The target was a PAS domain-containing protein from Bacillota: MSDTEYFDFFKGIVDSEEGPIVICNLDYRIVYANPAANTYYSTVSPLEGKLLESLMDEEMMSKVVMSVEWFKEDKKNNKVYALHDSKHNVDMYILAIRKHNEKLIGFYGRREDRNPDRGRQFDLD

The starting binder was this nanobody: QLQLVESGGGLVQAGGSMRLSCAASRNLRPLSTGWHRQAPGKQRELVAKIFVHKTDYADSVKGRFTISRDNTKNTVYLQMNSLKVEDTAVYYCAAYVPISSQTYWGQGTQVTVSS

In silico complex, binder last:
């Protein structure tokens, strides 16, 4: 499988996520945002190339910076619980991105919907 | 706790330049940091602040002053060009810690601009 084919598969996984994913380098610049993220932040879309602090207040941005500084301290430091959005019942996490499981190269935000799934289940009978 | 120490103040002729430094006892990256000044008989006013990449300046100093930060040295700078007598004040370094909602202040450094 070529590098281009691998890229297409991994990008496809990120793009198919229903929740917003915002991927940043260590200078806090957005290097990629999936379709859900561009919809969620539609007033400032497209997000790629923008500075992360343009999306959030100083308190939240401070927490992001503290999380990344913690990632720099040890390669085992990879996930921070950032906040709970009580209006939508969603938890937000900040996660490290590492090359070869060692070198910190960036980070991303991911959300976890805590609402019960009300979608259709498979009926095997 | 956070400790802030200013340096670089002194006497300078109008039209001259001066650079202030503020050394912090810990990492400034997650903090909003900046400079305020207080002239005799006046209230302390914001001069410039920096948070990550965002900078803000008082209208009276725009185009003449530049705030910057060296995160490897935990130091914030104020480059002051085209100084005017009206810039004479005690300049204070400040850092806002969002988690504690506290502002920490340095002891201040005197800048005197002579005509």
């Amino acid at each position: 499988m070529s590098d281009t084919e691998y890229f297409d598969f991994f990008k496809g996984i990120v793009d198919s996520e229903e929740g917003p994913i915002v991927i940043c380098n260590l200078d806090y610049r957005i290097v990629y945002a999936n379709p859900a993220a561009n919809t969620y932040y539609s007033t400032v879309s497209p997000l790629e190339g923008k500075l992360l602090e343009s999306l959030m207040d100083e308190e939240m941005m401070s927490k992001v910076v503290m999380s990344v500084e913690w990632f720099k301290e040890d390669k085992k430091n990879n996930k921070v619980y950032a906040l709970h959005d009580s209006k939508h019942n969603v938890d937000m996490y900040i996660l490290a991105i590492r090359k070869h499981n060692e070198k910190l190269i960036g980070f991303y935000g991911r959300r976890e919907d805590r609402n019960p799934d009300r979608g259709r289940q498979f009926d095997l009978d | 706790q956070l400790q802030l120490v200013e340096s670089g103040g002194g006497l300078v002729q109008a039209g001259g330049s001066m650079r202030l430094s503020c050394a912090a006892s810990r990492n400034l990256r997650p903090l909003s940091t900046g400079w305020h000044r207080q002239a005799p008989g006046k209230q302390r006013e914001l001069v410039a602040k920096i948070f990550v990449h965002k900078t803000d300046y008082a209208d009276s100093v725009k185009g003449r002053f530049t705030i910057s930060r060296d995160n490897t040295k935990n130091t914030v700078y104020l480059q002051m060009n085209s100084l005017k007598v009206e810039d004479t004040a005690v300049y204070y370094c400040a850092a806002y810690v969002p988690i504690s909602s506290q502002t920490y202040w340095g002891q201040g450094t005197q800048v005197t601009v002579s005509s």

The site was mostly helical, with hydrophobic M61, V65 and M66 lying among S62, K63 and the acidic E53, E58, E59 and E69. Target Y28, on a strand, and D27 and L51, in loops, completed it. Numbering is sequential along each chain, with no antibody scheme. All structures and binding changes were computed by a structure prediction model, rather than measured. Each candidate was built on the best design so far, its parent.

We begin with three binder mutations: P to L at position 30, F to S at 51 and I to R at 99. In CDR1, P30 touched target V65 and M66 and made a backbone hydrogen bond to S62. In CDR2, F51 lay against E58, M61 and S62, and in CDR3, I99 met M66. Versus the parent, this candidate was predicted to bind far worse. It could not be placed reliably, perhaps because three hydrophobic contacts changed at once.

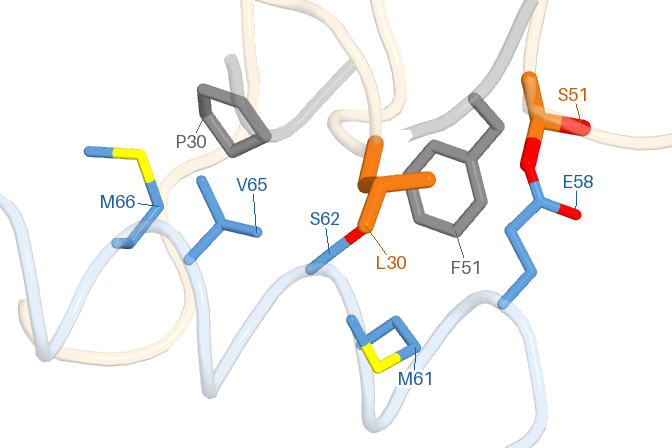
P to L at 30 and F to S at 51, old side chains gray and new orange, with target E58, M61, S62, V65 and M66 in blue. Each close-up shows one of several predicted models, with close polar atoms joined by dashes; the text counts only contacts that most of the models share.

Next came K to R at position 54, which grazed target E53, and I to E at 99, which touched M66. The predicted outcome was essentially no change, and the parent stayed. Both new residues kept those contacts, suggesting some tolerance at these positions.

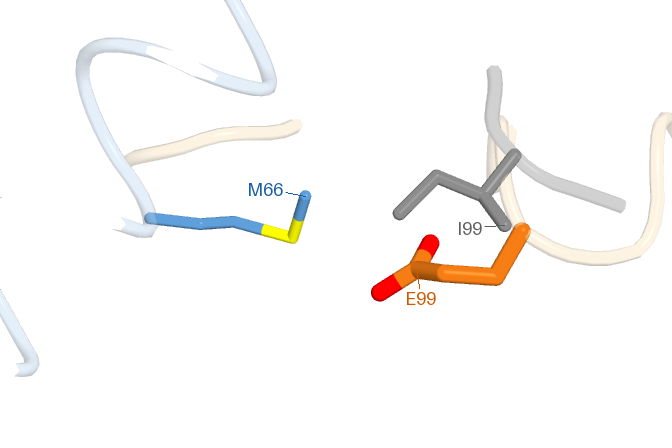
I to E at 99, beside target M66.

For P to V at position 30, where proline met target S62, V65 and M66, modelled binding deteriorated. No dependable arrangement emerged, so contacts could not explain why.

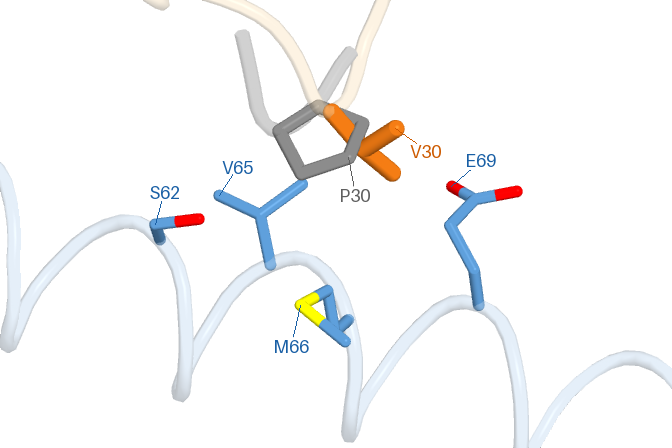
P to V at 30, with target S62, V65, M66 and E69.

R to A at position 29 removed a CDR1 arginine that formed a salt bridge with target E69 but sat near K72. This was predicted to favor binding, and the candidate became the parent. A29 still touched E69, and relief from repulsion by K72 may have outweighed the lost bridge.

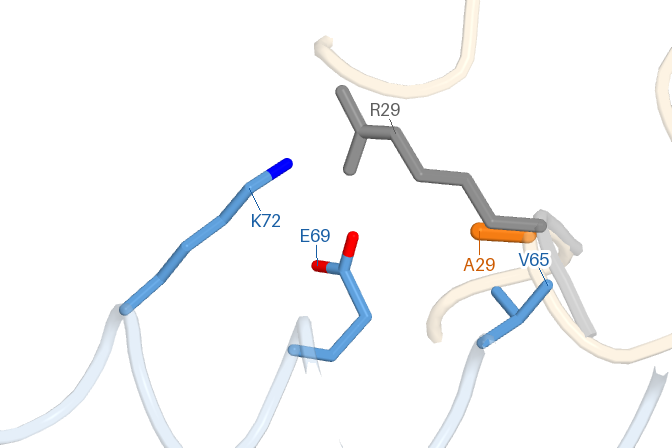
R to A at 29, with target V65, E69 and K72.

T to I at position 55 in CDR2 and S to K at 101 in CDR3 replaced residues with no lasting target contact. The binder carrying both outperformed its parent in the prediction, and both were carried forward. K101 formed a salt bridge with target E59, while I55 stayed out of contact. The bridge was a plausible cause, though neither mutation was tried alone.

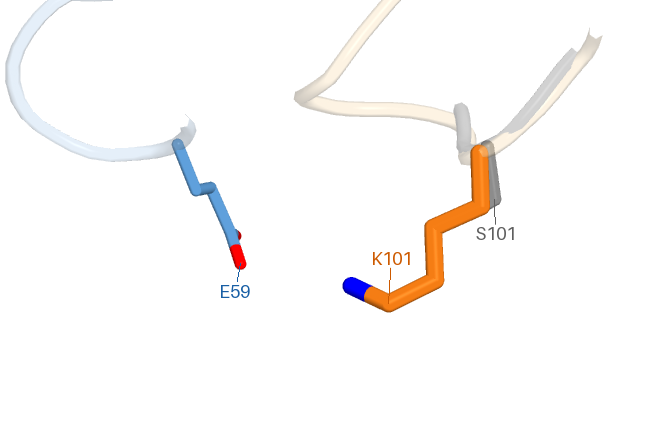
S to K at 101, beside target E59.

F to Y at position 51 added a hydroxyl to the ring resting on target E58, M61 and S62. Against the parent, it was expected to bind far worse. Its placement was uncertain, but the hydroxyl may have lacked room or a hydrogen-bonding partner.

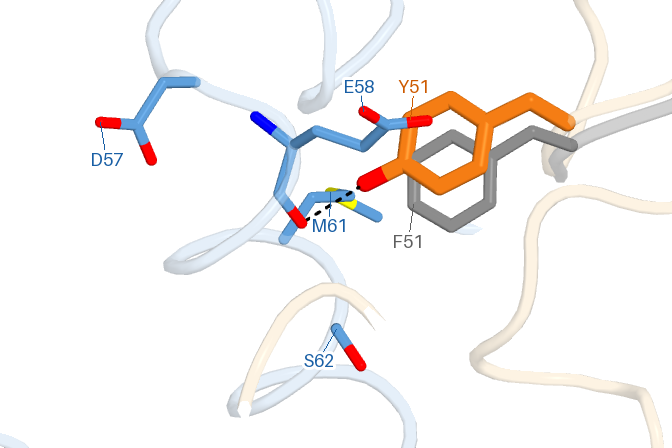
F to Y at 51, with target E58, M61 and S62.

Another candidate combined V to K at position 52 in CDR2 with I to Y at 99. V52 sat against target Y28, E53 and M61, and I99 now touched S62, K63 and M66. The computed result was a steep decline. K52 traded M61 for V65, Y99 traded S62 for E59, and binder H53 lost its hydrogen bonds to target D27. The long lysine may have disturbed its neighbor.

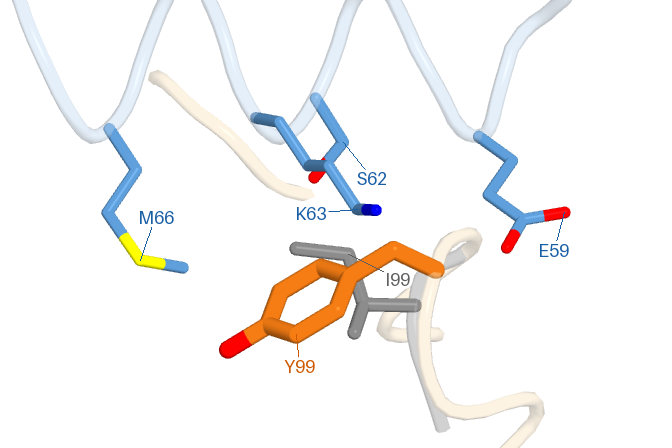
I to Y at 99, with target E59, S62, K63 and M66.

P to V at position 30 returned alongside P to H at 98 in CDR3. P30 rested on target S62, V65 and M66, and P98 on E58 and S62. For this pair, predicted binding worsened. H98 kept both partners, but V30 and binder I99 lost contact with S62, pointing tentatively to position 30.

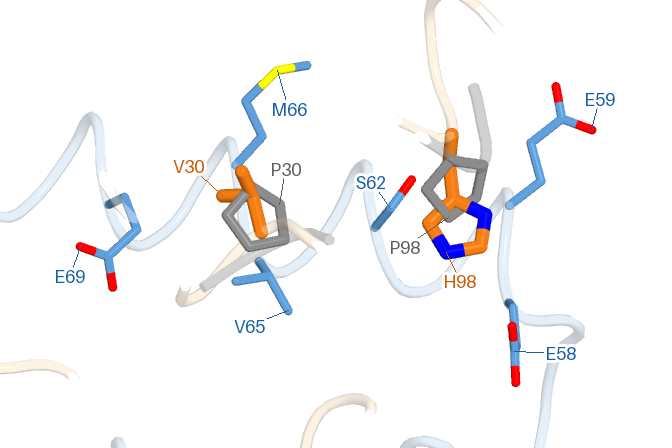
P to V at 30 and P to H at 98, with target E58, S62, V65 and M66.

V to Y at position 52, facing target Y28, E53 and M61, came with P to Q at 98, facing E58 and S62. Together they were modelled as strongly unfavorable. Both kept their partners, and Q98 added a hydrogen bond to S62, but binder H53 let go of target D27. Crowding by tyrosine was a possible cause.

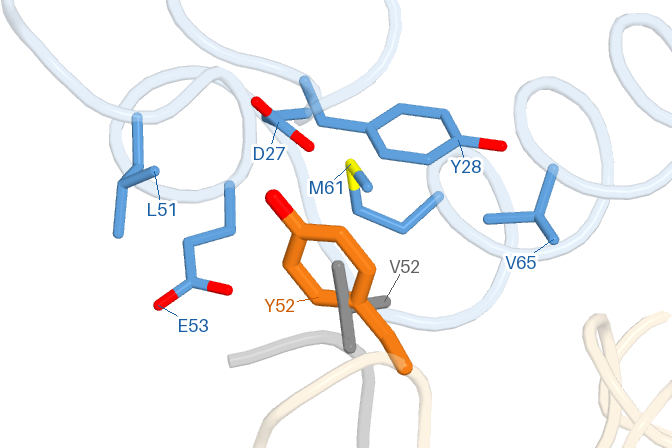
V to Y at 52, with target D27, Y28, E53 and M61.

A to G at position 29 removed the methyl group touching target E69. This binder fell far short of its parent in predicted binding. G29 only brushed target V65, so the lost packing, a floppier loop, or both may have been responsible.

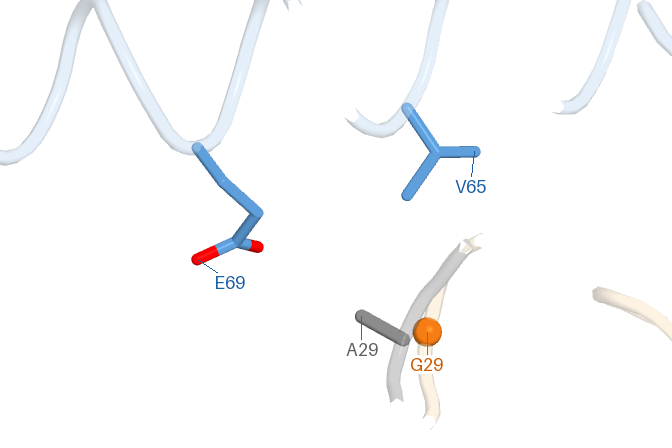
A to G at 29, with target V65 and E69.

Then came N to H at position 27 in CDR1, V to W at 52 and Y to V at 96 in CDR3. N27 hydrogen-bonded to target E69, V52 met Y28, E53 and M61, and Y96 skimmed E58. Relative to the parent, computed binding was far worse. H27 hardly reached E69, W52 exchanged E53 for V65, and V96 made no stable contact. Binder A29 lost E69, and H53 again lost its hydrogen bonds to D27, consistent with too much bulk at 52.

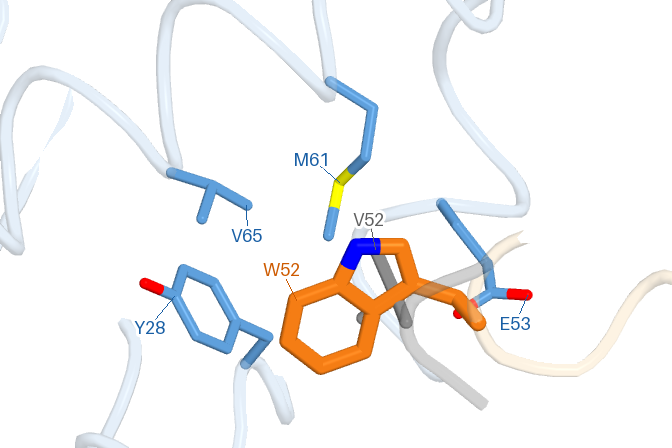
V to W at 52, with target Y28, E53, M61 and V65.

A to E at position 29, V to H at 52 and H to N at 53 were made together. A29 touched target E69, V52 occupied its patch by Y28, and H53 lay against L51 while hydrogen-bonding to D27 and E53. The predicted outcome was a large decline. With no trustworthy complex, repulsion from E69 and disruption of those bonds remained only possibilities.

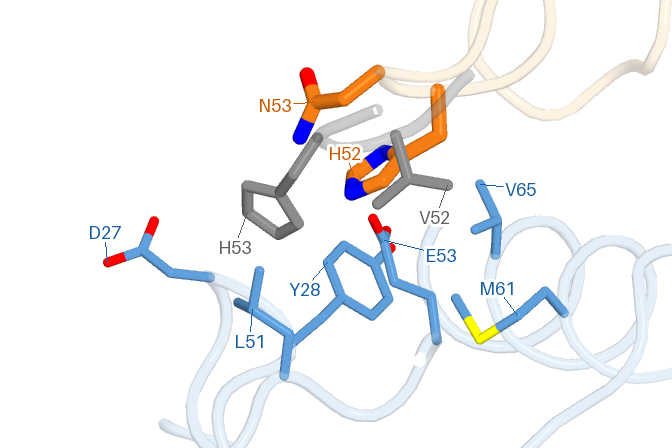
V to H at 52 and H to N at 53, with target D27, Y28, L51 and E53.

P to V at position 30 was also combined with I to V at 99 and Q to L at 102. P30 and I99 both touched target S62 and M66, while Q102, in CDR3, had no regular partner. For this candidate, expected binding deteriorated sharply. Both valines stopped packing against S62, although V30 kept the backbone hydrogen bond, and L102 found no partner. Looser packing may have contributed.

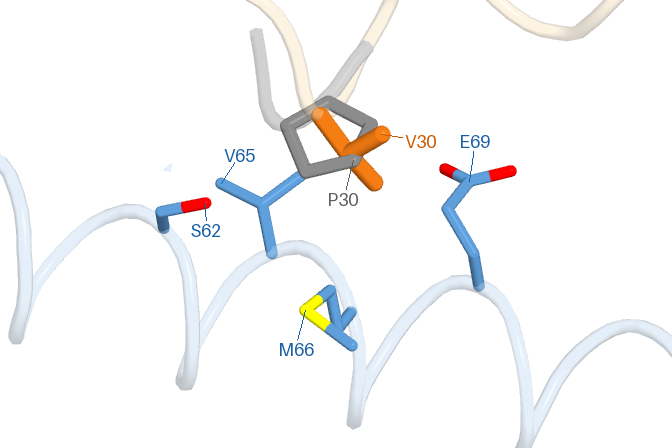
P to V at 30, with target S62, V65 and M66.

N to D at position 27, Y to R at 96 and P to N at 98 changed residues that respectively bonded to target E69, grazed E58, and touched E58 and S62. The set was predicted to be highly unfavorable. R96 had no steady partner, and N98 kept E58 and hydrogen-bonded to S62. Binder D27 put a negative charge beside E69, a likely penalty, though not isolated here.

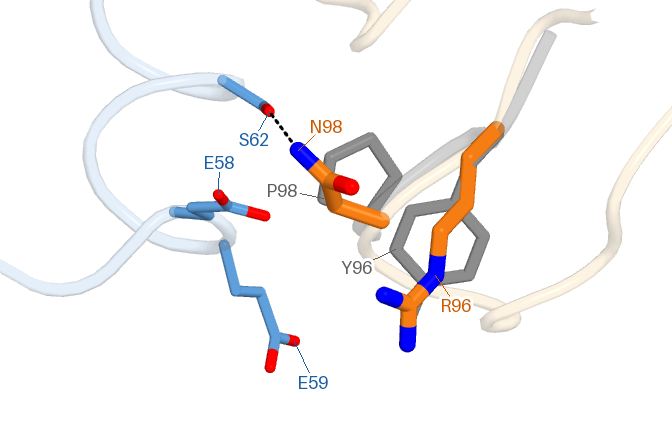
Y to R at 96 and P to N at 98, with target E58, E59 and S62.

P to V at position 30 was then made alone on this parent, replacing the ring against target S62, V65 and M66. The binder greatly underperformed its parent in the model. V30 kept the backbone hydrogen bond and both hydrophobic partners but no longer packed against S62. Since valine also hurt the starting design, which lacked that packing, proline probably mattered for shaping the loop.

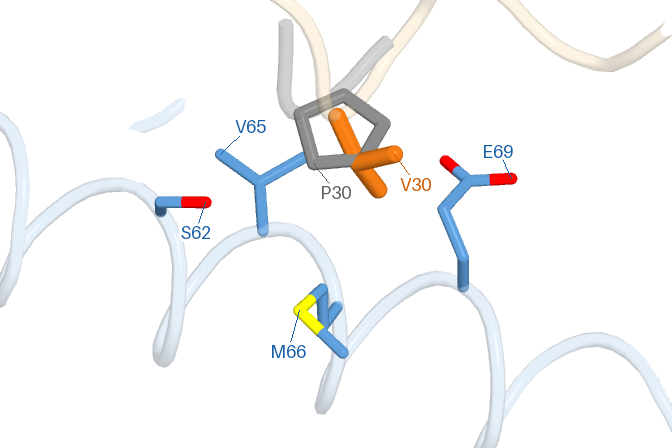
P to V at 30, beside target S62, V65, M66 and E69.

Within CDR3, V to N at position 97 came with P to Y at 98 and K to S at 101. V97 had no persistent contact, P98 touched target E58 and S62, and K101 bridged to E59. Versus the parent, this candidate was predicted to bind better, and it was kept. Y98 lay against E58 and E59, while N97 and S101 held no steady contact. The broad ring may have more than repaid the lost salt bridge, but no mutation could be credited individually.

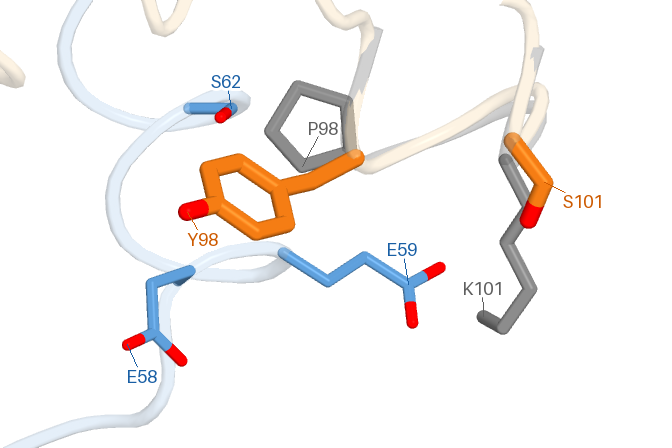
P to Y at 98 and K to S at 101, with target E58, E59 and S62.

That candidate was the best overall, with a confidently modelled interface and far better predicted binding than the start. It carried A29, I55, N97 and Y98, with position 101 back at serine: QLQLVESGGGLVQAGGSMRLSCAASRNLAPLSTGWHRQAPGKQRELVAKIFVHKIDYADSVKGRFTISRDNTKNTVYLQMNSLKVEDTAVYYCAAYNYISSQTYWGQGTQVTVSS

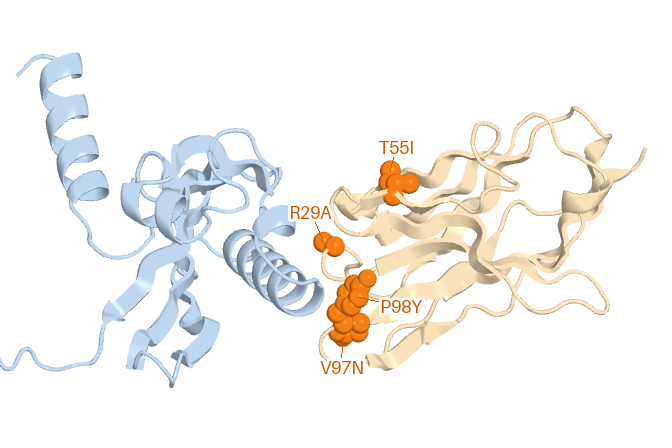
The final complex, target pale blue and binder pale orange, with side chains that differ from the start as orange spheres.

So what did this target want? In CDR1, the predictions favored asparagine at 27 to hydrogen-bond with target E69, a small alanine at 29 over arginine or glycine, and proline at 30 against V65 and M66. In CDR2, they favored phenylalanine at 51 against target M61, compact valine at 52, and histidine at 53 bonding to D27 and E53. CDR3 appeared more adaptable, with the best design placing tyrosine at 98 against target E58 and E59 and isoleucine at 99 against S62 and K63, without needing a salt bridge from 101.

The clearest things to avoid were glycine at 29, valine at 30 and tyrosine at 51. On the weaker evidence of combined mutations, the predictions also discouraged an acid facing target E69 and any larger side chain at binder position 52.